The target was a bacterial protein with a carboxymuconolactone decarboxylase-like domain. The site in question brings together three stretches of its chain, each running from a helix into a loop.

Target sequence: MLTYKIYNEETAPEYAKETLKGYTKKYGFIPNVMGVAAESQAALETYTNAVEVLGNSTLTPAEQQVLYLTVSYENECKYCVAAHTTVGKMFEVNDEVLNDLRNGKEVKDSKLNELIKFTRLVVKNRGRVNAEQVNAFIEAGYSKGNIFDVITVVATKTISNYINHIVETPVDNAFEANLWQGK

Starting binder, 66 residues in three helices: RRKKKSAKEKVKKLRKALKIAKNGDPETLKKLFKMAAKLLRFSDGDDFNEAFRLAIKLYLFIEKFQ

Here is the predicted structure of the unmutated complex.
């Protein structure tokens, strides 16, 4: 039986109230995964802060959504695939790209495809990539810093992806148009 | 900074347009959604948050009419 709460601004532990208020301000609601994550100060704050500081990356918001969706597909998180498909549309990720990602396919844009391929390698091989694979990523136009941005995204999405696996977090109404049944 | 002031004015216009168009046709709502999505690239702080909330609301309205 699931015993995990989905906290709100009133019911959350004191350490979580301000962070959850921030999600309400940003989204107009608290995404269910964040309401669940509020059980752990470390999980909630680490995820929230990581997404915020990734805003300083040279990866565009659209590229970041592509990464979030790519990692979530590889980790088989139905909640996060639905959420990042929806948010990807808001950041103008092409519908064809979103569909390719949801089906584990390569995308037509060659530079974006190199970002996706590198990220898949990092996830599948637990960070073990060779020099040729790194060089392909760099030659596509990404920086050394972007290598570590990918790692940061993988770590960040693992927090939410694994929470959702354990909790079976229900998908928010805002994301229901983009449900995903799995690989 | 100049993008931030322009974004604030565009967010205000989008909010007003949504109030008028909330029972409007799907094509008007889709145009407003594209405007909101574009503003996410050119805003920060409270203007970004409002543009994001407007984009989510518009997306849900559009899905209701389809």
């Amino acid at each position: 039986m699931l015993t995990y709460k989905i906290y709100n601004e009133e019911t959350a532990p004191e350490y979580a109230k301000e962070t959850l208020k921030g999600y309400t301000k940003k989204y107009g609601f608290i995404p269910n995964v964040m309401g669940v994550a509020a059980e752990s100060q470390a999980a909630l704050e680490t995820y929230t802060n990581a997404v915020e500081v990734l805003g300083n990356s040279t990866l565009t918001p659209a590229e970041q959504q592509v990464l979030y969706l790519t990692v979530s597909y590889e980790n088989e998180c139905k909640y996060c695939v639905a959420a990042h498909t929806t948010v990807g549309k808001m950041f103008e990720v092409n519908d064809e790209v979103l569909n390719d990602l949801r089906n584990g396919k390569e995308v037509k844009d060659s530079k974006l495809n190199e970002l996706i391929k590198f990220t898949r390698l990092v996830v599948k091989n637990r960070g073990r990539v060779n020099a040729e694979q790194v060089n392909a990523f760099i030659e596509a136009g990404y920086s050394k810093g972007n290598i570590f941005d990918v790692i940061t995204v993988v770590a960040t999405k693992t927090i939410s992806n694994y929470i959702n696996h354990i909790v079976e977090t229900p998908v928010d109404n805002a994301f229901e148009a983009n449900l995903w049944q799995g690989k | 900074r100049r993008k931030k002031k322009s974004a604030k004015e565009k967010v205000k216009k989008l909010r007003k347009a949504l109030k008028i168009a909330k029972n409007g046709d799907p094509e008007t709502l889709k145009k407003l959604f594209k405007m909101a999505a574009k503003l996410l690239r050119f805003s920060d702080g409270d203007d970004f948050n409002e543009a994001f909330r407007l984009a989510i609301k518009l997306y849900l309205f559009i899905e209701k009419f389809q």

On the target, those stretches span T24 to F29, T86 to E92 and N173 to N178. Nobody measured binding here: every structure and outcome was computed. Each mutant was built on the best design so far, the current lead, and compared with it. All mutations were in the binder.

The first mutant, N49I, put a branched hydrocarbon in place of a polar amide on helix 3. The starting design had no reliable placement on the target, so N49 had no contacts to speak of. The prediction came out worse, and the mutation was dropped. The mutant had no reliable placement either, leaving no contacts to explain the difference.

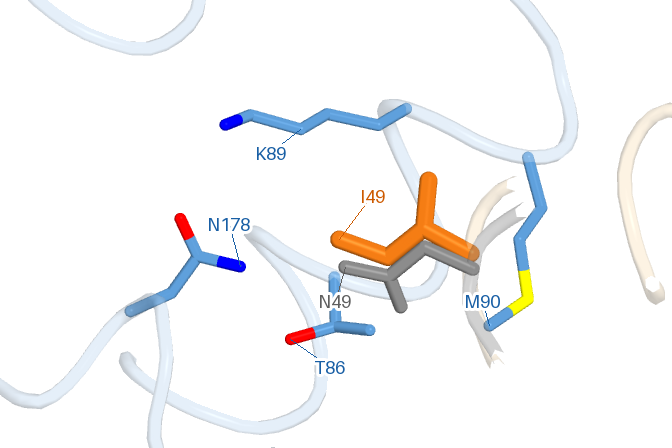
N49I near target T86, K89, M90 and N178, with the old binder laid onto the new pose (old side chain gray, new one orange, target residues blue). Only one of the repeated predictions is pictured each time, with dashes for its possible hydrogen bonds; the text goes by what most predictions agree on, which may be fewer bonds.

Next came R41K on helix 2 with F52M on helix 3, again at positions with no dependable contacts. Modelled with the target, this variant seemed a stronger binder, and it became the current lead. It settled into a defined pose, with K41 forming a salt bridge to target E92 and M52 resting against target Y27 and F91. Flexible methionine may fit between those rings more easily than rigid phenylalanine, but the credit belongs to the pair.

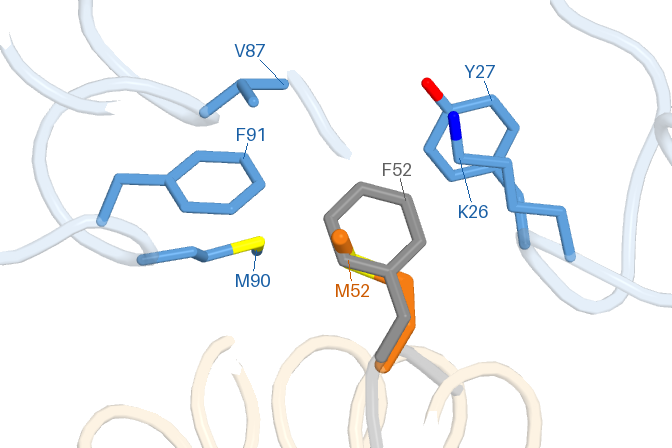
F52M with target K26, Y27, V87, M90 and F91.

F33L and L40Q both altered helix 2, where F33 lay against target M90, and L40 against M90 and F91. Carrying them, the binder was predicted to be far weaker than the current lead, and its pose became uncertain. Shrinking one hydrophobic side chain and making the other polar probably left this greasy patch poorly covered, though either change could have dominated.

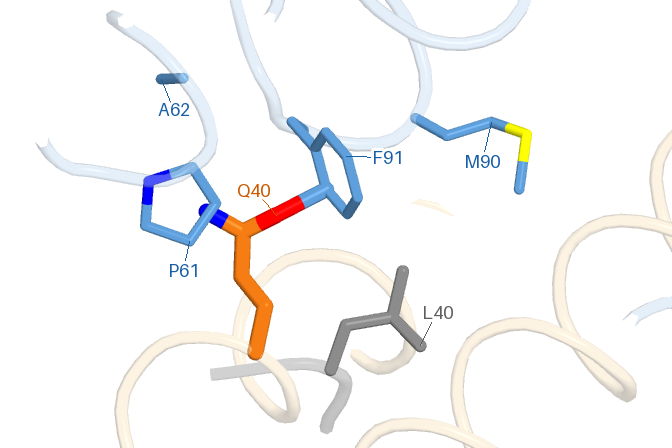
L40Q with target P61, A62, M90 and F91.

A37V was paired with N49Q. A37 touched target E92, while N49 sat against target K25 and K26. According to the prediction, the pair made the binder much worse at holding the target, with no convincing pose left. Valine's branching sits awkwardly in a helix, and glutamine's extra length may have upset the fit by the lysines, but neither idea was tested separately.

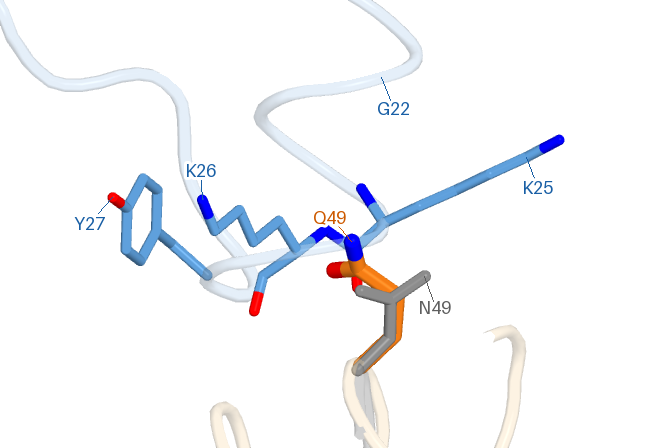
N49Q laid onto the earlier design's pose, with target G22, K25, K26 and Y27.

N49D changed that same neighbor of target K25 and K26 from an amide to an acid of nearly identical shape. Against the current lead, the computed result was better, and the mutation was kept. D49 retained the packing and added a salt bridge to K25, which the binder's D46 now also paired with. Negative charge beside lysines is the likely benefit, and neither isoleucine nor glutamine had offered it.

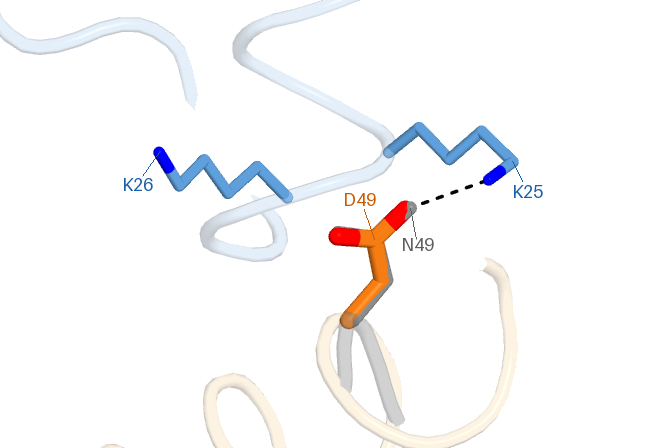
N49D with target K25 and K26.

Farther along helix 3, L60M replaced a leucine that touched target A174. In the model this variant appeared to bind more strongly, and it took over as the current lead. M60 still met A174 and also reached N173, suggesting that a longer, unbranched side chain covered this edge of the site better.

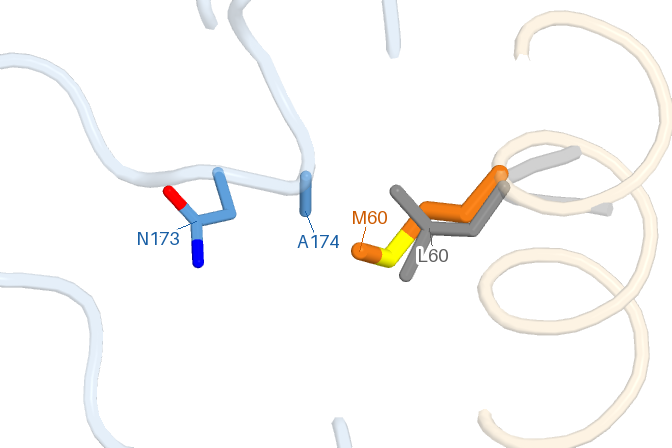
L60M with target N173 and A174.

The next mutant combined D46E, which lengthened the acid paired with target K25, and M52Q, which replaced the methionine against target Y27 and F91. The binder was expected to be far weaker for it. E46 only grazed K25, and D49 lost its salt bridge too. Q52 stayed on Y27 and hydrogen-bonded to the backbone of target K26 but left F91, while the binder's Y59 came off target M90. The new hydrogen bond apparently could not make up for losing both charge pairing and hydrophobic contact.

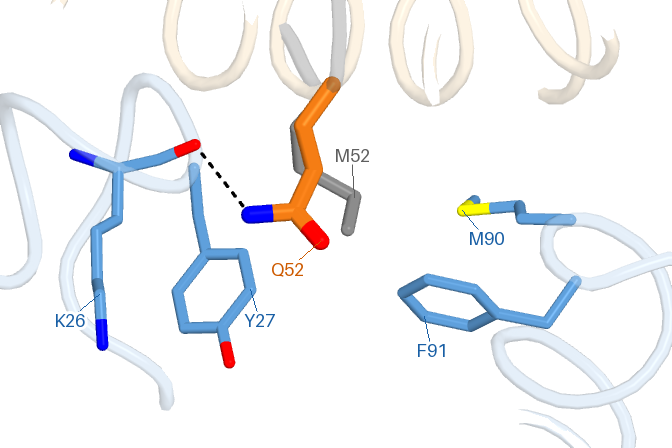
M52Q with target K26, Y27, M90 and F91.

K41R and Y59D followed. K41 had its salt bridge with target E92, and Y59 lay across target T86, K89, M90 and A177 and hydrogen-bonded to N178. The prediction left the binder about as good at holding the target as before, so the current lead stayed. R41 kept the salt bridge and also packed against E92, while D59 traded all the tyrosine's contacts for a salt bridge to K89. These gains may have offset the loss of the ring.

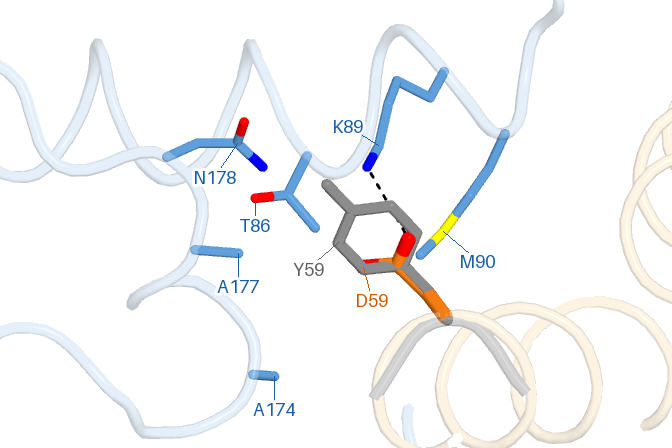
Y59D with target T86, K89, M90, A174, A177 and N178.

I56L and Y59F reshaped the isoleucine that touched target Y27, F29 and M90, and removed the hydroxyl from that same tyrosine. The computed result was worse than the current lead. L56 no longer met F29, and F59 lost both K89 and the hydrogen bond to N178. The aspartate mutant had tolerated losing that bond, so the cost may lie in leucine's shape, or in giving up polar contact at position 59 with nothing in return.

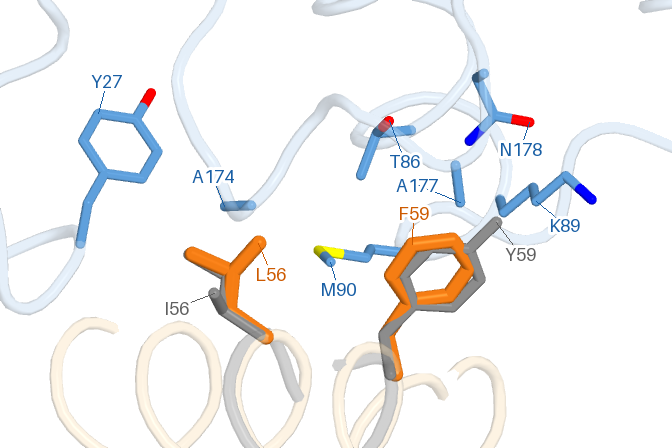
Y59F and I56L with target Y27, T86, K89, M90, A174, A177 and N178.

A37R enlarged the alanine beside target E92, and came with F65K at a position that made no lasting target contact. The modelled variant seemed a stronger binder, and both mutations were carried forward. R37 packed against M90 as well as E92, while K65 stayed free. Target M90 also gained contact with the binder's M52 and lost it with A55. Arginine's reach, and its charge near an acid, plausibly helped, though F65K may have contributed indirectly. Bulk alone was thus unlikely to have been the trouble in the A37V mutant.

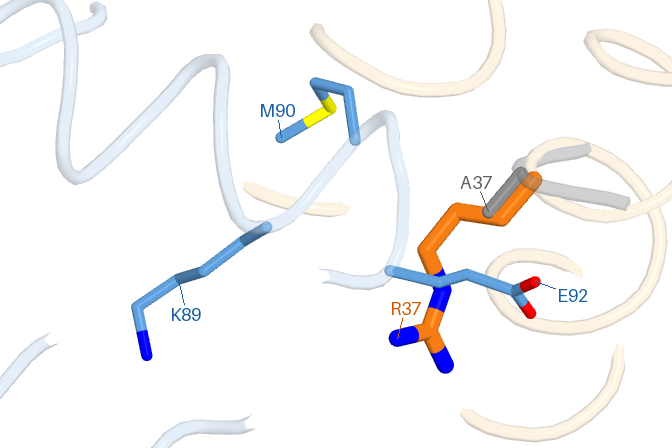
A37R with target K89, M90 and E92.

E63Q neutralized a glutamate touching target A177, and Q66K changed the binder's terminal residue, which had no persistent contact. With both, predicted binding was much like that of the current lead, and neither was kept. Q63 still touched A177 and K66 found no partner, so the contact with A177 probably did not need a charge.

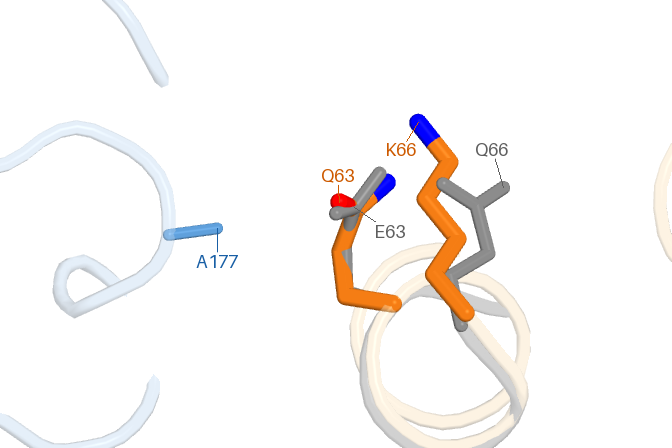
E63Q and Q66K with target A177.

R53D reversed the charge of an arginine that hydrogen-bonded to the backbone of target K25 and lay along Y27 and G28. According to the prediction, it made the binder worse at holding the target. D53 kept only Y27. Aspartate is short and cannot donate that hydrogen bond, which probably explains why an acid suited position 49 but not this one, a single turn away.

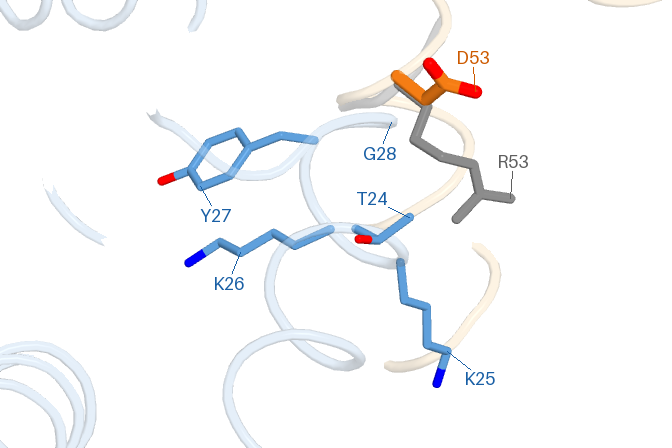
R53D with target T24, K25, K26, Y27 and G28.

R2I swapped charge for hydrocarbon at the start of helix 1, where R2 had no regular contact with the target. The computed outcome was about level with the current lead, which stayed. I2 made no such contact either, so the interface presumably felt little.

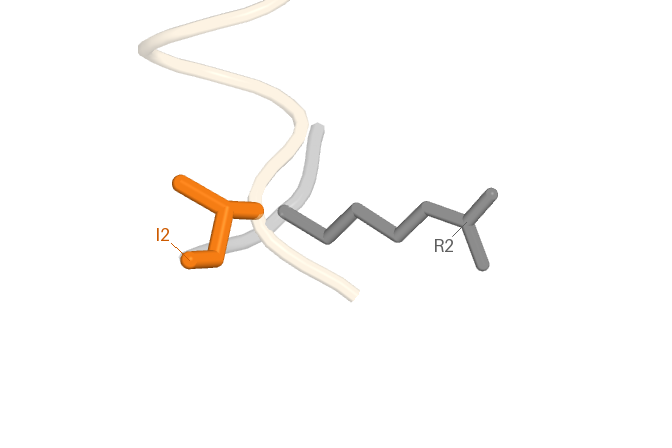
R2I, with no target residue close enough to draw.

K30E flipped a charge on helix 2, at a lysine with no consistent target partner. The modelled variant seemed no different as a binder and was set aside. E30 also went unpaired, suggesting that charge mattered mainly where it met the target directly.

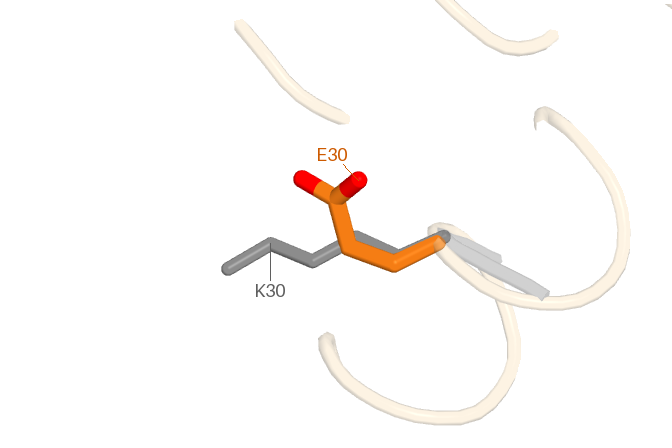
K30E, with no target residue close enough to draw.

A7L and A21N replaced two helix 1 alanines, neither in sustained contact with the target. Carrying them, the binder was predicted to hold about as well as the current lead, and they were not kept. Both new side chains stayed out of the interface, which likely explains the indifference.

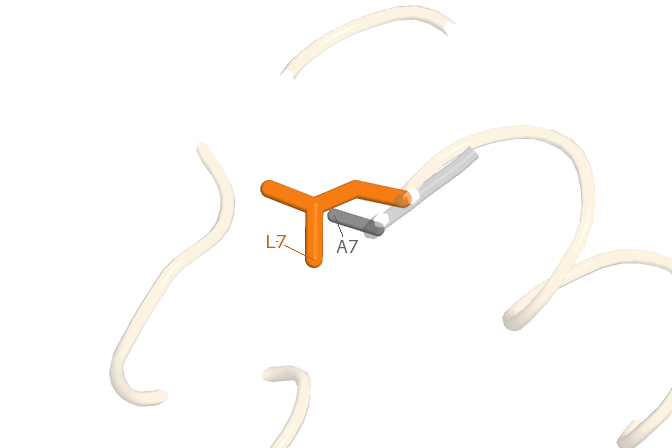
A7L, with no target residue close enough to draw.

The best design overall carried A37R, R41K, N49D, F52M, L60M and F65K. It was predicted to be far better than the start, with a confidently modelled interface.

Final sequence: RRKKKSAKEKVKKLRKALKIAKNGDPETLKKLFKMARKLLKFSDGDDFDEAMRLAIKLYMFIEKKQ

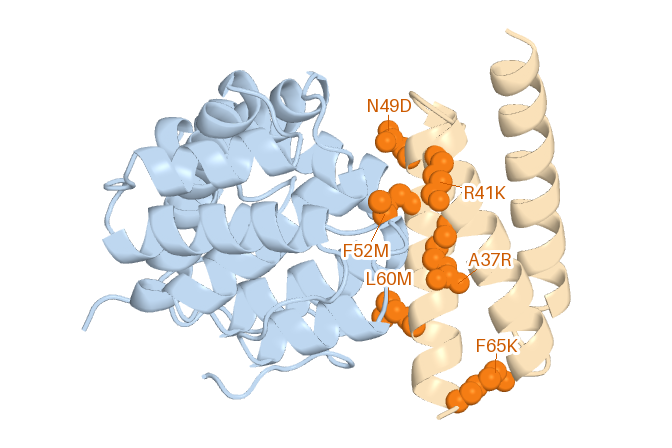
The whole final complex, with the target pale blue, the binder pale orange and side chains that differ from the start as orange spheres.

For this target, the predictions favor a hydrophobic center built from helices 2 and 3. The binder's F33, L40, F48, M52 and I56 together covered target Y27, F29, M90 and F91. Mutants that made this group smaller, more polar or differently branched fared worse, although each carried two changes.

Around that center, the predictions favor matched charges: short acids at binder positions 46 and 49 for target K25, and long basic side chains at 37 and 41 beside target E92. Position 53 did better with arginine, which reached the backbone of K25, and position 60 with methionine, which reached target N173 and A174. Y59 spanned target T86, K89, M90, A177 and N178, though an acid paired with K89 looked like a possible substitute, and position 63 accepted an acid or an amide.

The changes to avoid, by these predictions, are polar residues in the hydrophobic center, uncharged or longer replacements for the aspartates facing K25, and an acid at 53. Little is expected from mutating the positions tried on helix 1, or K30.